Designing a minibinder against a YdhG-like domain-containing protein

A tryptophan on a loop, flanked in sequence by a lysine and an arginine, was the most distinctive residue of this site on the target, a YdhG-like domain-containing protein. The binder was a helical miniprotein of 65 residues. All structures were computed, and each effect on binding was judged from a model's assessment of the interface rather than measured.

Target sequence: MDLQRWKAHERPQVAPRGRGQALRNAVTDPAQDQKTPAQHIDERIAELGDWRGDTLAKVRALVLEALPGVVEEWKWRGVPTWYHGGAIVCTGETYKAAVKLTFAKGAALEDPGRLFNASLEGNVRRAIDLHEGDVIDEPALKALLVEAAALNAAKGRKR

Starting binder sequence: MSEWEAMSPEDQEFLVFFAEREEELYRAVAAGLSAEEVYEAYADRDEDHAYFLMRVLRQYRAAQQ

Predicted complex (target, then binder):
Amino acid sequence: MDLQRWKAHERPQVAPRGRGQALRNAVTDPAQDQKTPAQHIDERIAELGDWRGDTLAKVRALVLEALPGVVEEWKWRGVPTWYHGGAIVCTGETYKAAVKLTFAKGAALEDPGRLFNASLEGNVRRAIDLHEGDVIDEPALKALLVEAAALNAAKGRKR
Amino acid sequence: MSEWEAMSPEDQEFLVFFAEREEELYRAVAAGLSAEEVYEAYADRDEDHAYFLMRVLRQYRAAQQ
Repeated sequence: MDLQRWKAHERPQVAPRGRGQALRNAVTDPAQDQKTPAQHIDERIAELGDWRGDTLAKVRALVLEALPGVVEEWKWRGVPTWYHGGAIVCTGETYKAAVKLTFAKGAALEDPGRLFNASLEGNVRRAIDLHEGDVIDEPALKALLVEAAALNAAKGRKR
Repeated sequence: MSEWEAMSPEDQEFLVFFAEREEELYRAVAAGLSAEEVYEAYADRDEDHAYFLMRVLRQYRAAQQ
């Protein structure tokens, strides 16, 4: 799939051109988005109000600590997304029973702490599902984040 | 070289994943599904995906009131 198809939610023979835009407008920010990505992430953590909020807050703190110069974004209808070196490192989605960290290039990472436990069938991405009561291996997670950022900086396709 | 062509294949696949979720939301709206109907349609195959779609569709419905 190419970028043009990715950016265009509309298909030539499927629906009127305004439909995908109307959905996007309605669910991205009904208050006319004047919030920074960091403010959106703060609000999501507070909105959750349970172990998922606490977990997302902890993950975010580890990302910020491990990666000086990381850029926080609020993407794809409410996904915290962390960029370093102009490319994605990982996302932090919150679900009914999990906080999921998806590493865009996870298949190319060594992962010596064996943190990846989801999206294992993916060609390129890998994920970490964190559940209630899980203890985060902080040194291992920070090392994985640093490895992912280093891969972005290398800009190479070789491993 | 275009922005797309300058991306690694890994970044390209990652962006496609999220674009496909947005298309599913579009189809659900076009079909007139409620957020709960969307959840029920997907939950047995991928509950995380179903939860995401339901949450986004609830936000969409609330914004239209």

In the starting model, binder helix 1 laid Phe14, Leu15 and Phe18 against that tryptophan, target Trp76, while helix 3 reached target Tyr95, Lys96 and Lys100. All mutations were in the binder. Each mutant was made from the running best, initially the starting design, and compared with it.

1. The first mutant changed Glu22 to Asp in helix 1 and Phe52 to Asn in helix 3. Glu22 had formed a salt bridge with target Arg77, and Phe52 had grazed target Trp76, Arg77, Val79, Glu93 and Tyr95. Predicted affinity fell, and the starting design was retained. The mutant could not be placed reliably on the target, so its contacts were unknown. The shorter acid may have reached Arg77 less well, or losing the ring may have left a gap.

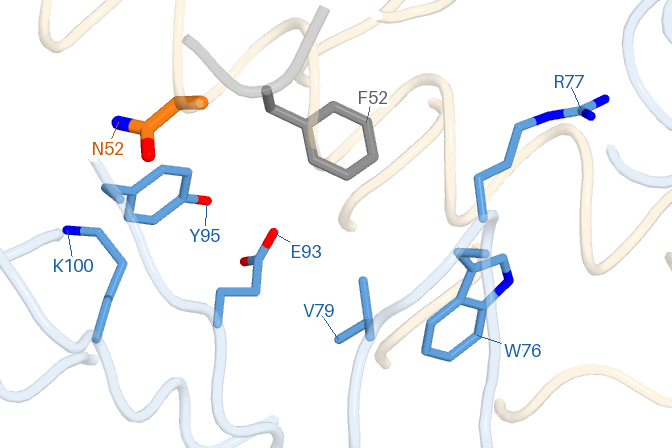
Phe52 to Asn, overlaid on the earlier pose near target Trp76, Arg77 and Tyr95, with the old side chain gray, the new one orange and target residues blue. Each close-up shows one of several predicted models, with close polar atoms joined by dashes; the description keeps to bonds found in a majority of the models.

2. Val16 to Leu and Phe18 to Leu were combined in helix 1. Val16 had made no consistent contact, whereas Phe18 had rested on target Trp76, Thr91 and Glu93. This was a poorer predicted binder and was discarded. No dependable binding arrangement emerged. Leucine plausibly covered the surface around Trp76 less well than a phenyl ring, although the two mutations were not tested separately.

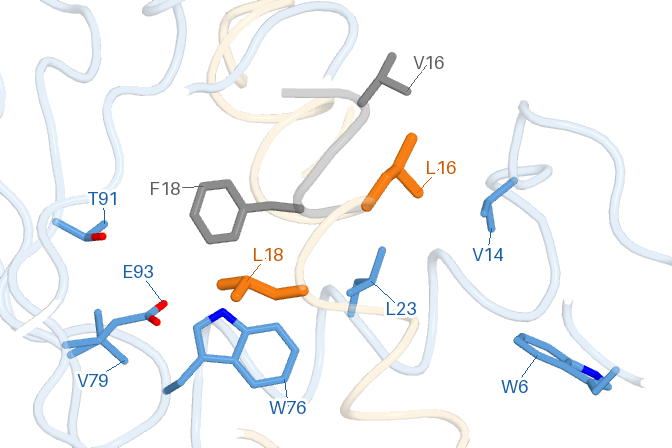
Phe18 to Leu and Val16 to Leu, with target Trp76, Val79, Thr91 and Glu93.

3. Tyr26 to Gln replaced a helix 1 ring that had only brushed target Pro16, Gly20 and Leu23. Predicted affinity rose sharply, and this mutant became the running best. Gln26 found no lasting partner, but the binder shifted, taking its Val29 off target Leu23 and its Tyr60 off target Ala26. No new contact explained the gain. Perhaps removing a bulky ring let the rest of the binder settle more favorably.

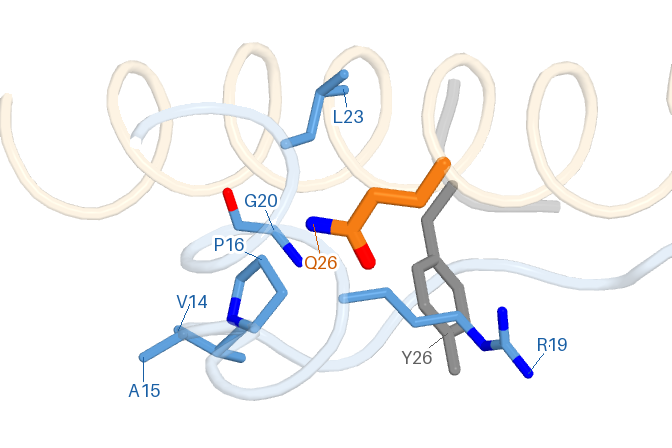
Tyr26 to Gln, beside target Pro16, Gly20 and Leu23.

4. Tyr42 to Phe in helix 2 came with Tyr51 to Asp in helix 3. Tyr42 had touched target Trp6, while Tyr51 had hydrogen-bonded to target Arg52 and lain against Tyr95 and Lys96. The modelled interface deteriorated greatly, and neither mutation was kept. Phe42 still met Trp6, and binder Leu15 gained contact with target Leu23. Asp51 stayed against Tyr95 and Lys96 but lost the hydrogen bond. A short carboxylate was probably a poor substitute for the reach and broad face of tyrosine, though Phe42 may have contributed.

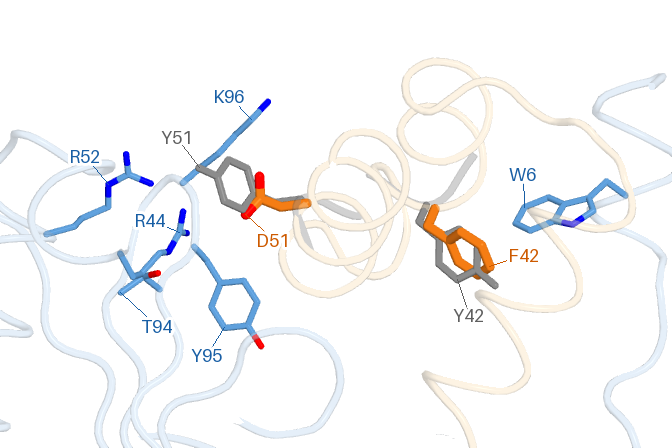
Tyr51 to Asp and Tyr42 to Phe, with target Trp6, Arg52, Tyr95 and Lys96.

5. Phe17 to Met altered a helix 1 residue that had leaned on target Arg125. The predicted effect was positive, and Met17 joined Gln26 in the running best. Methionine preserved the Arg125 contact. Elsewhere, binder Trp4 reached target Arg19 and Gly20, and binder Asp11 reached target Ile88. A flexible chain may have fitted beside the arginine more easily than a rigid ring.

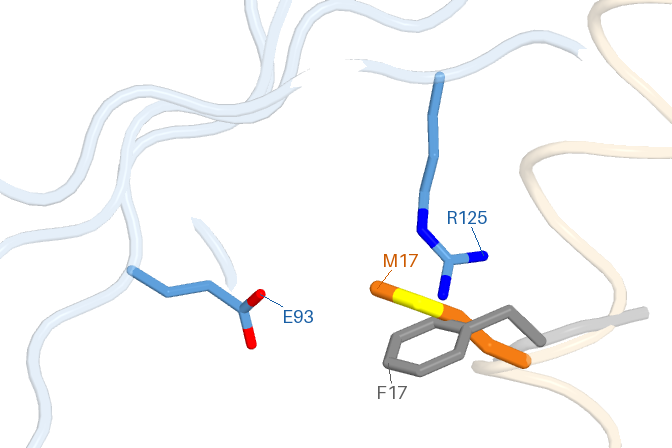
Phe17 to Met, with target Glu93 and Arg125.

6. Glu24 to Asp shortened an acid in helix 1, and Asp46 to Glu lengthened one in a loop. Glu24 had touched target Arg11 and Pro12, and Asp46 had formed a salt bridge with Arg11. Predicted binding was strongly reduced, so the running best stood. Asp24 took over the salt bridge, while Glu46 had no stable partner. The binder moved, bringing its Phe14 onto target Trp76 but separating its Glu3 from target Lys75 and its Trp4 from target Arg19 and Gly20. Since charge was conserved, side-chain length seemed to matter.

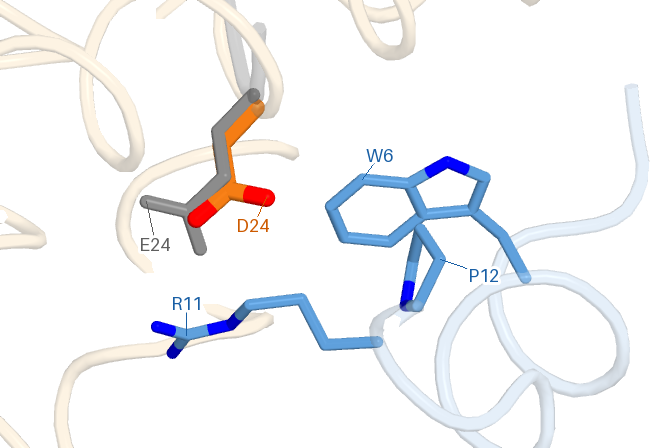
Glu24 to Asp, near target Trp6, Arg11 and Pro12.

7. Leu15 to Glu put a charge in helix 1 where leucine had contacted target Leu23, Trp76 and Ile88. Predicted binding was essentially unchanged, and the running best kept leucine. Glu15 formed a salt bridge with target Lys75 and lay against Trp76, also hydrogen-bonding to it. Other contacts appeared, but binder Glu3 lost its own bridge to Lys75, and binder Trp4 traded target Arg19 and Gly20 for Pro16. The gains and losses may have cancelled.

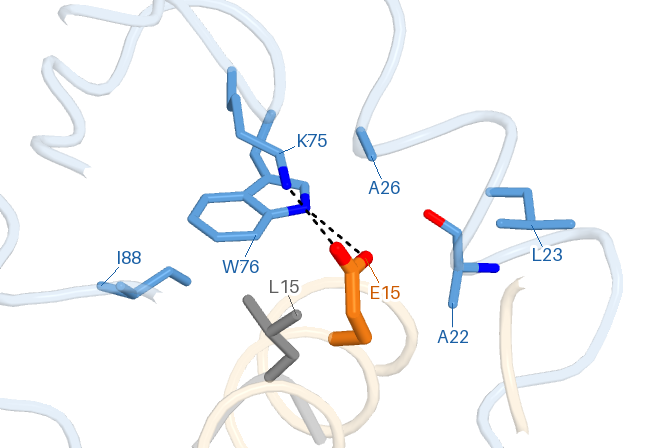
Leu15 to Glu, with target Leu23, Lys75, Trp76 and Ile88.

8. Leu15 to Glu was next paired with Gln26 to Tyr. Leu15 had sat against target Leu23, Trp76 and Ile88, and Gln26 had just reached target Arg77. Predicted affinity fell steeply, and the pair was dropped. Glu15 again engaged Lys75 and Trp76, while Tyr26 settled on Leu23 and the binder shifted, pulling its Trp4 off target Gly20 and Leu23. Because Glu15 alone had been neutral, the restored tyrosine was the likelier cause.

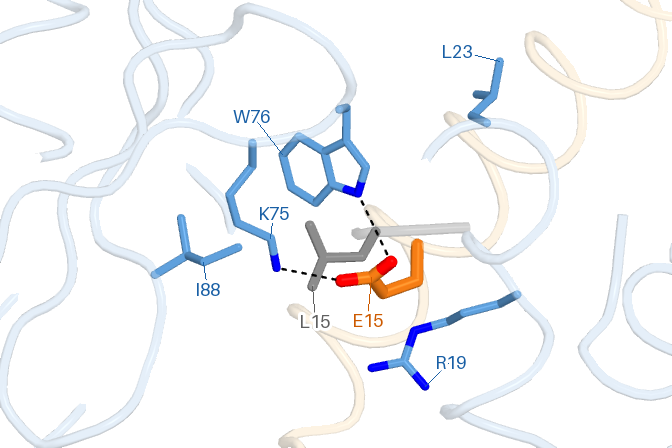
Leu15 to Glu, among target Arg19, Leu23, Lys75, Trp76 and Ile88.

9. Leu15 to Met was combined with Arg27 to Leu, also in helix 1. Leu15 had met target Leu23, Trp76 and Ile88, while Arg27 had hydrogen-bonded to target His9 and touched both it and Pro12. The predicted effect was negative, and neither mutation was carried forward. Met15 retained only Trp76, and Leu27 only Pro12. Thinner hydrophobic packing or the missing hydrogen bond could have been responsible, amid several contact changes elsewhere.

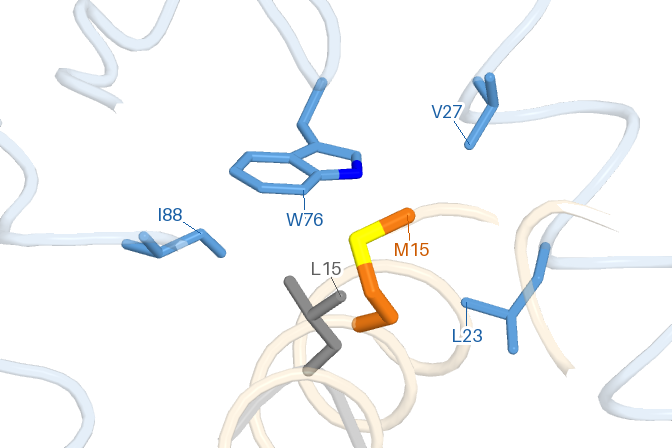
Leu15 to Met, with target Leu23, Val27, Trp76 and Ile88.

10. Val56 to Thr exchanged a methyl group for a hydroxyl where helix 3 had rested on target Arg77. The modelled interface deteriorated, so valine stayed. Thr56 still touched Arg77, but binder Glu3, Leu15 and Ala19 lost target Lys75, Ile88 and Arg19, respectively. As the two side chains were similar in shape, polarity was the likely difference, with valine perhaps better suited to the arginine's hydrocarbon stem.

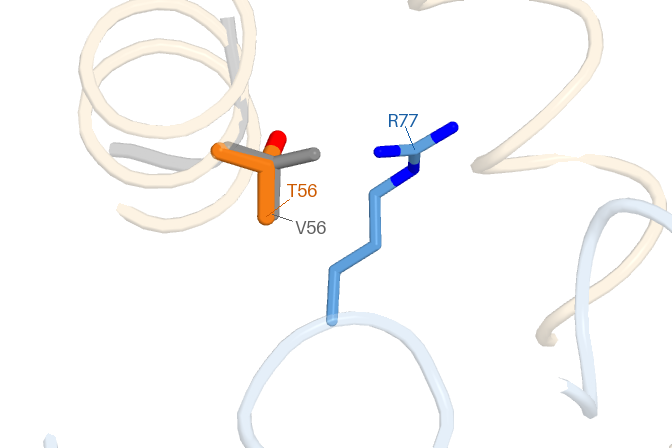
Val56 to Thr, beside target Arg77.

11. Gln26 to Tyr was made alone, replacing the glutamine that had skimmed target Arg77. The mutant was a much poorer predicted binder and was set aside. Tyr26 lay on target Leu23, and the binder moved, gaining contacts with target Arg24 and Val27 while its Glu3 lost Lys75 and its Trp4 lost Arg19 and Gly20. Tyrosine alone thus sufficed for a loss like that of mutant 8, apparently by favoring a less suitable placement of the whole binder.

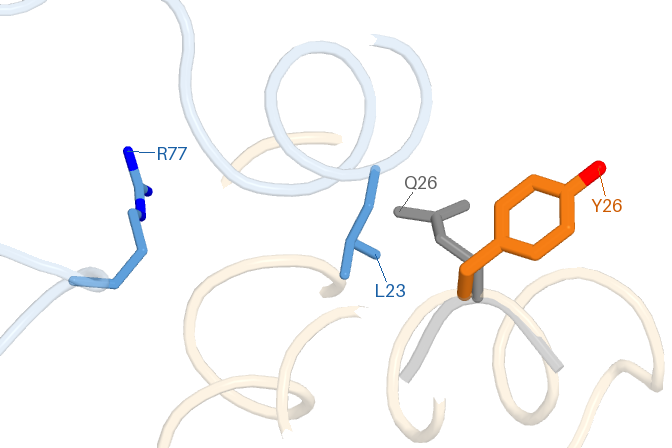
Gln26 to Tyr, with target Leu23 and Arg77.

12. Glu22 to Gln came with Tyr51 to Arg. Glu22 had paired with target Arg77 and touched Ala22, Asn25 and Ala26, while Tyr51 had engaged target Arg52, Tyr95 and Lys96. Predicted binding was greatly reduced, and the running best remained. The model gave no trustworthy placement. Removing an acid beside Arg77 and adding a positive charge near Arg52 and Lys96 could both have been unfavorable on this basic surface.

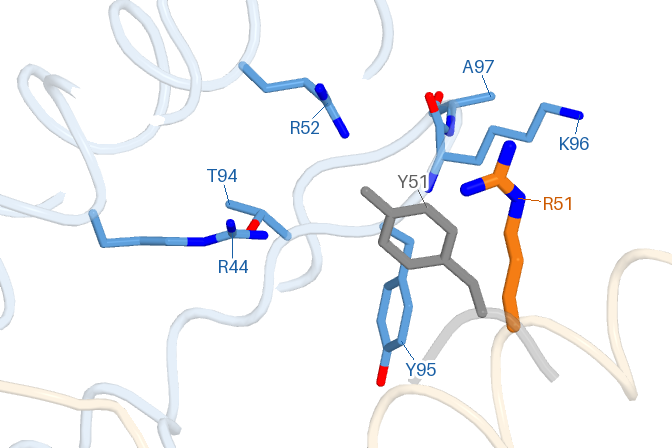
Tyr51 to Arg, overlaid on the earlier pose near target Arg44, Arg52, Tyr95 and Lys96.

13. Leu15 to Glu was combined with Phe52 to Tyr. Leu15 had contacted target Leu23, Trp76 and Ile88, and Phe52 had only lightly met target Trp76, Arg77, Val79, Glu93 and Tyr95. The modelled interface improved, and both mutations entered the running best. Glu15 engaged Lys75 and Trp76 as before, and Tyr52 hydrogen-bonded to the Trp76 backbone. The binder shifted, giving up Glu3 and Trp4 contacts while its Glu10, Asp11 and Glu13 gained target Ala104, Ala87 and Arg125, respectively. Since Glu15 alone had been neutral, the added hydroxyl probably made the difference, either by itself or in concert with Glu15.

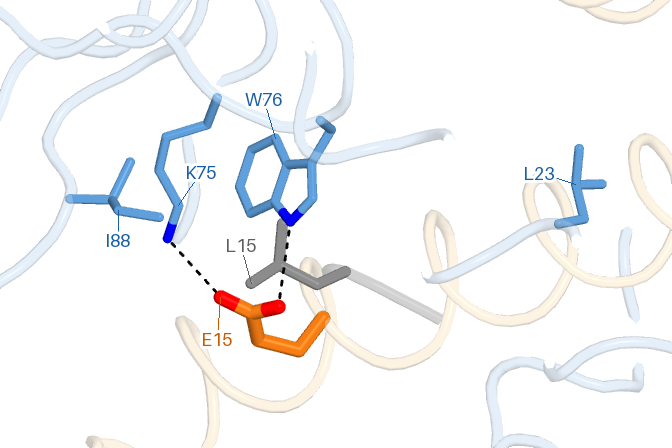
Leu15 to Glu, beside target Leu23, Lys75, Trp76 and Ile88.

14. Val29 to Leu enlarged a helix 1 side chain that had touched target Leu23. Predicted affinity held about level, and valine was retained. The binder shifted, and Leu29 made no persistent contact, which suggested that this bit of packing contributed little.

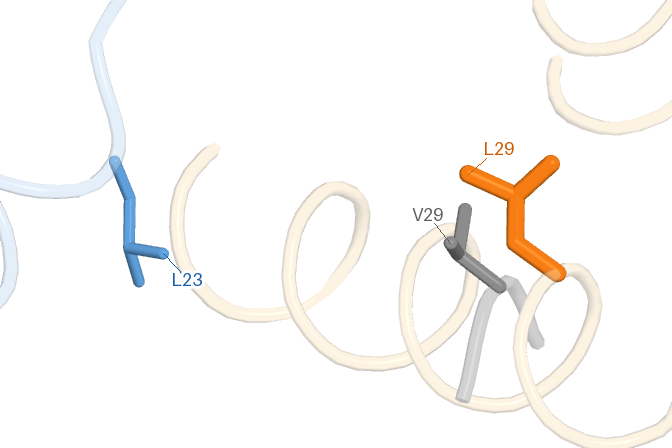
Val29 to Leu, near target Leu23.

15. Val16 to Trp placed a large ring in helix 1 where valine had grazed target Arg11. The predicted effect was neutral, and the mutation was not kept. Trp16 found no regular partner, and as the binder moved, its Glu13 lost the salt bridge to target Arg125. The extra bulk presumably lay outside the useful interface.

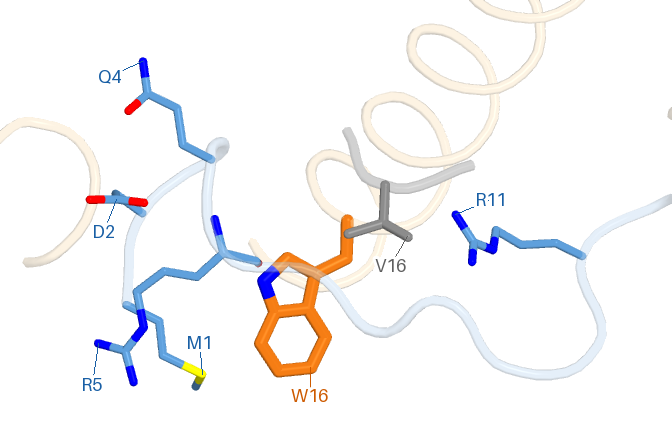
Val16 to Trp, with target Met1, Gln4, Arg5 and Arg11.

16. Met17 to Lys accompanied Arg55 to Asn in helix 3. Met17 by now had only slight contact with target Arg125. Arg55 had hydrogen-bonded to the backbone of target Arg77 while lying near the like charge of target Arg44. Predicted binding was about the same, leaving the running best in place. In a shifted pose, Lys17 formed a salt bridge with target Glu93, and Asn55 made no sustained contact. The new bridge and relief from repulsion may have offset the lost hydrogen bond.

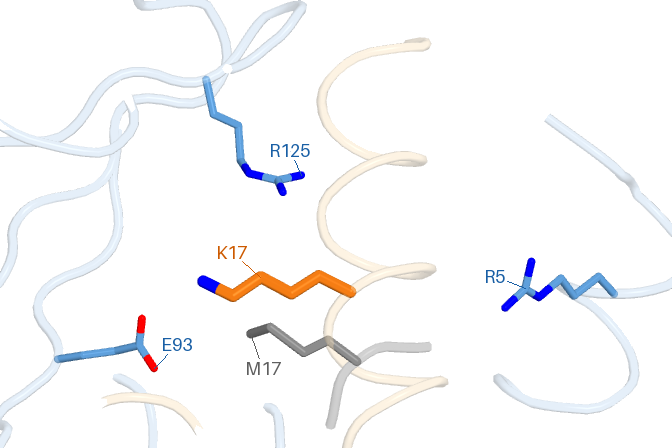
Met17 to Lys, with target Arg5, Glu93 and Arg125.

17. Gln12 to Arg added a charge at a helix 1 position that had lacked any stable target contact. The modelled interface neither improved nor deteriorated appreciably, and glutamine stayed. Arg12 also went unpartnered, although the binder shifted and its Trp4 reached target Pro16. The charge was probably too far from the target to matter.

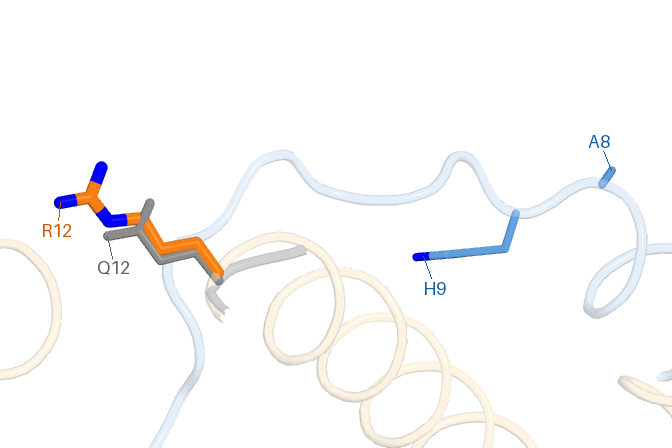
Gln12 to Arg, near target Ala8 and His9.

The best design overall was mutant 13, which carried Leu15 to Glu, Phe17 to Met, Tyr26 to Gln and Phe52 to Tyr. It was a far better predicted binder than the start, and its interface was modelled with confidence.

Final binder sequence: MSEWEAMSPEDQEFEVMFAEREEELQRAVAAGLSAEEVYEAYADRDEDHAYYLMRVLRQYRAAQQ

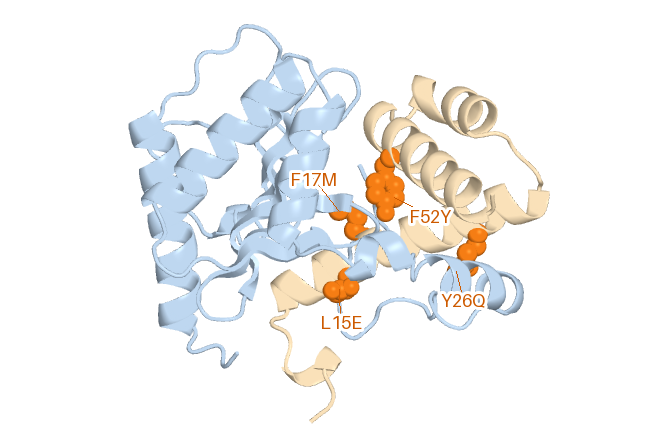
The whole final complex, with the target pale blue, the binder pale orange and side chains that differ from the start as orange spheres.

The predictions favored a binder that surrounded target Trp76 with aromatic rings at binder positions 14 and 18 and a tyrosine at 52 bonding to its backbone, accompanied by a glutamate at 15 reaching target Lys75. Around this center, binder Glu10, Glu13, Glu22 and Asp48 paired with target Lys105, Arg125, Arg77 and Lys100, respectively, and binder Arg21 paired with target Glu93. On helix 3, the predictions favored tyrosine at 51 against target Arg52, Tyr95 and Lys96, and nonpolar valine at 56. On helix 1, they preferred flexible methionine to phenylalanine at 17 and, most strongly, glutamine to tyrosine at 26.

The clearest things to avoid for predicted affinity were tyrosine at 26 and threonine at 56. Paired mutations also argued, less certainly, against a charge at 51, smaller residues at 18 or 52, and altered acids at 22, 24 and 46. The single mutations at 12, 16 and 29 made little predicted difference.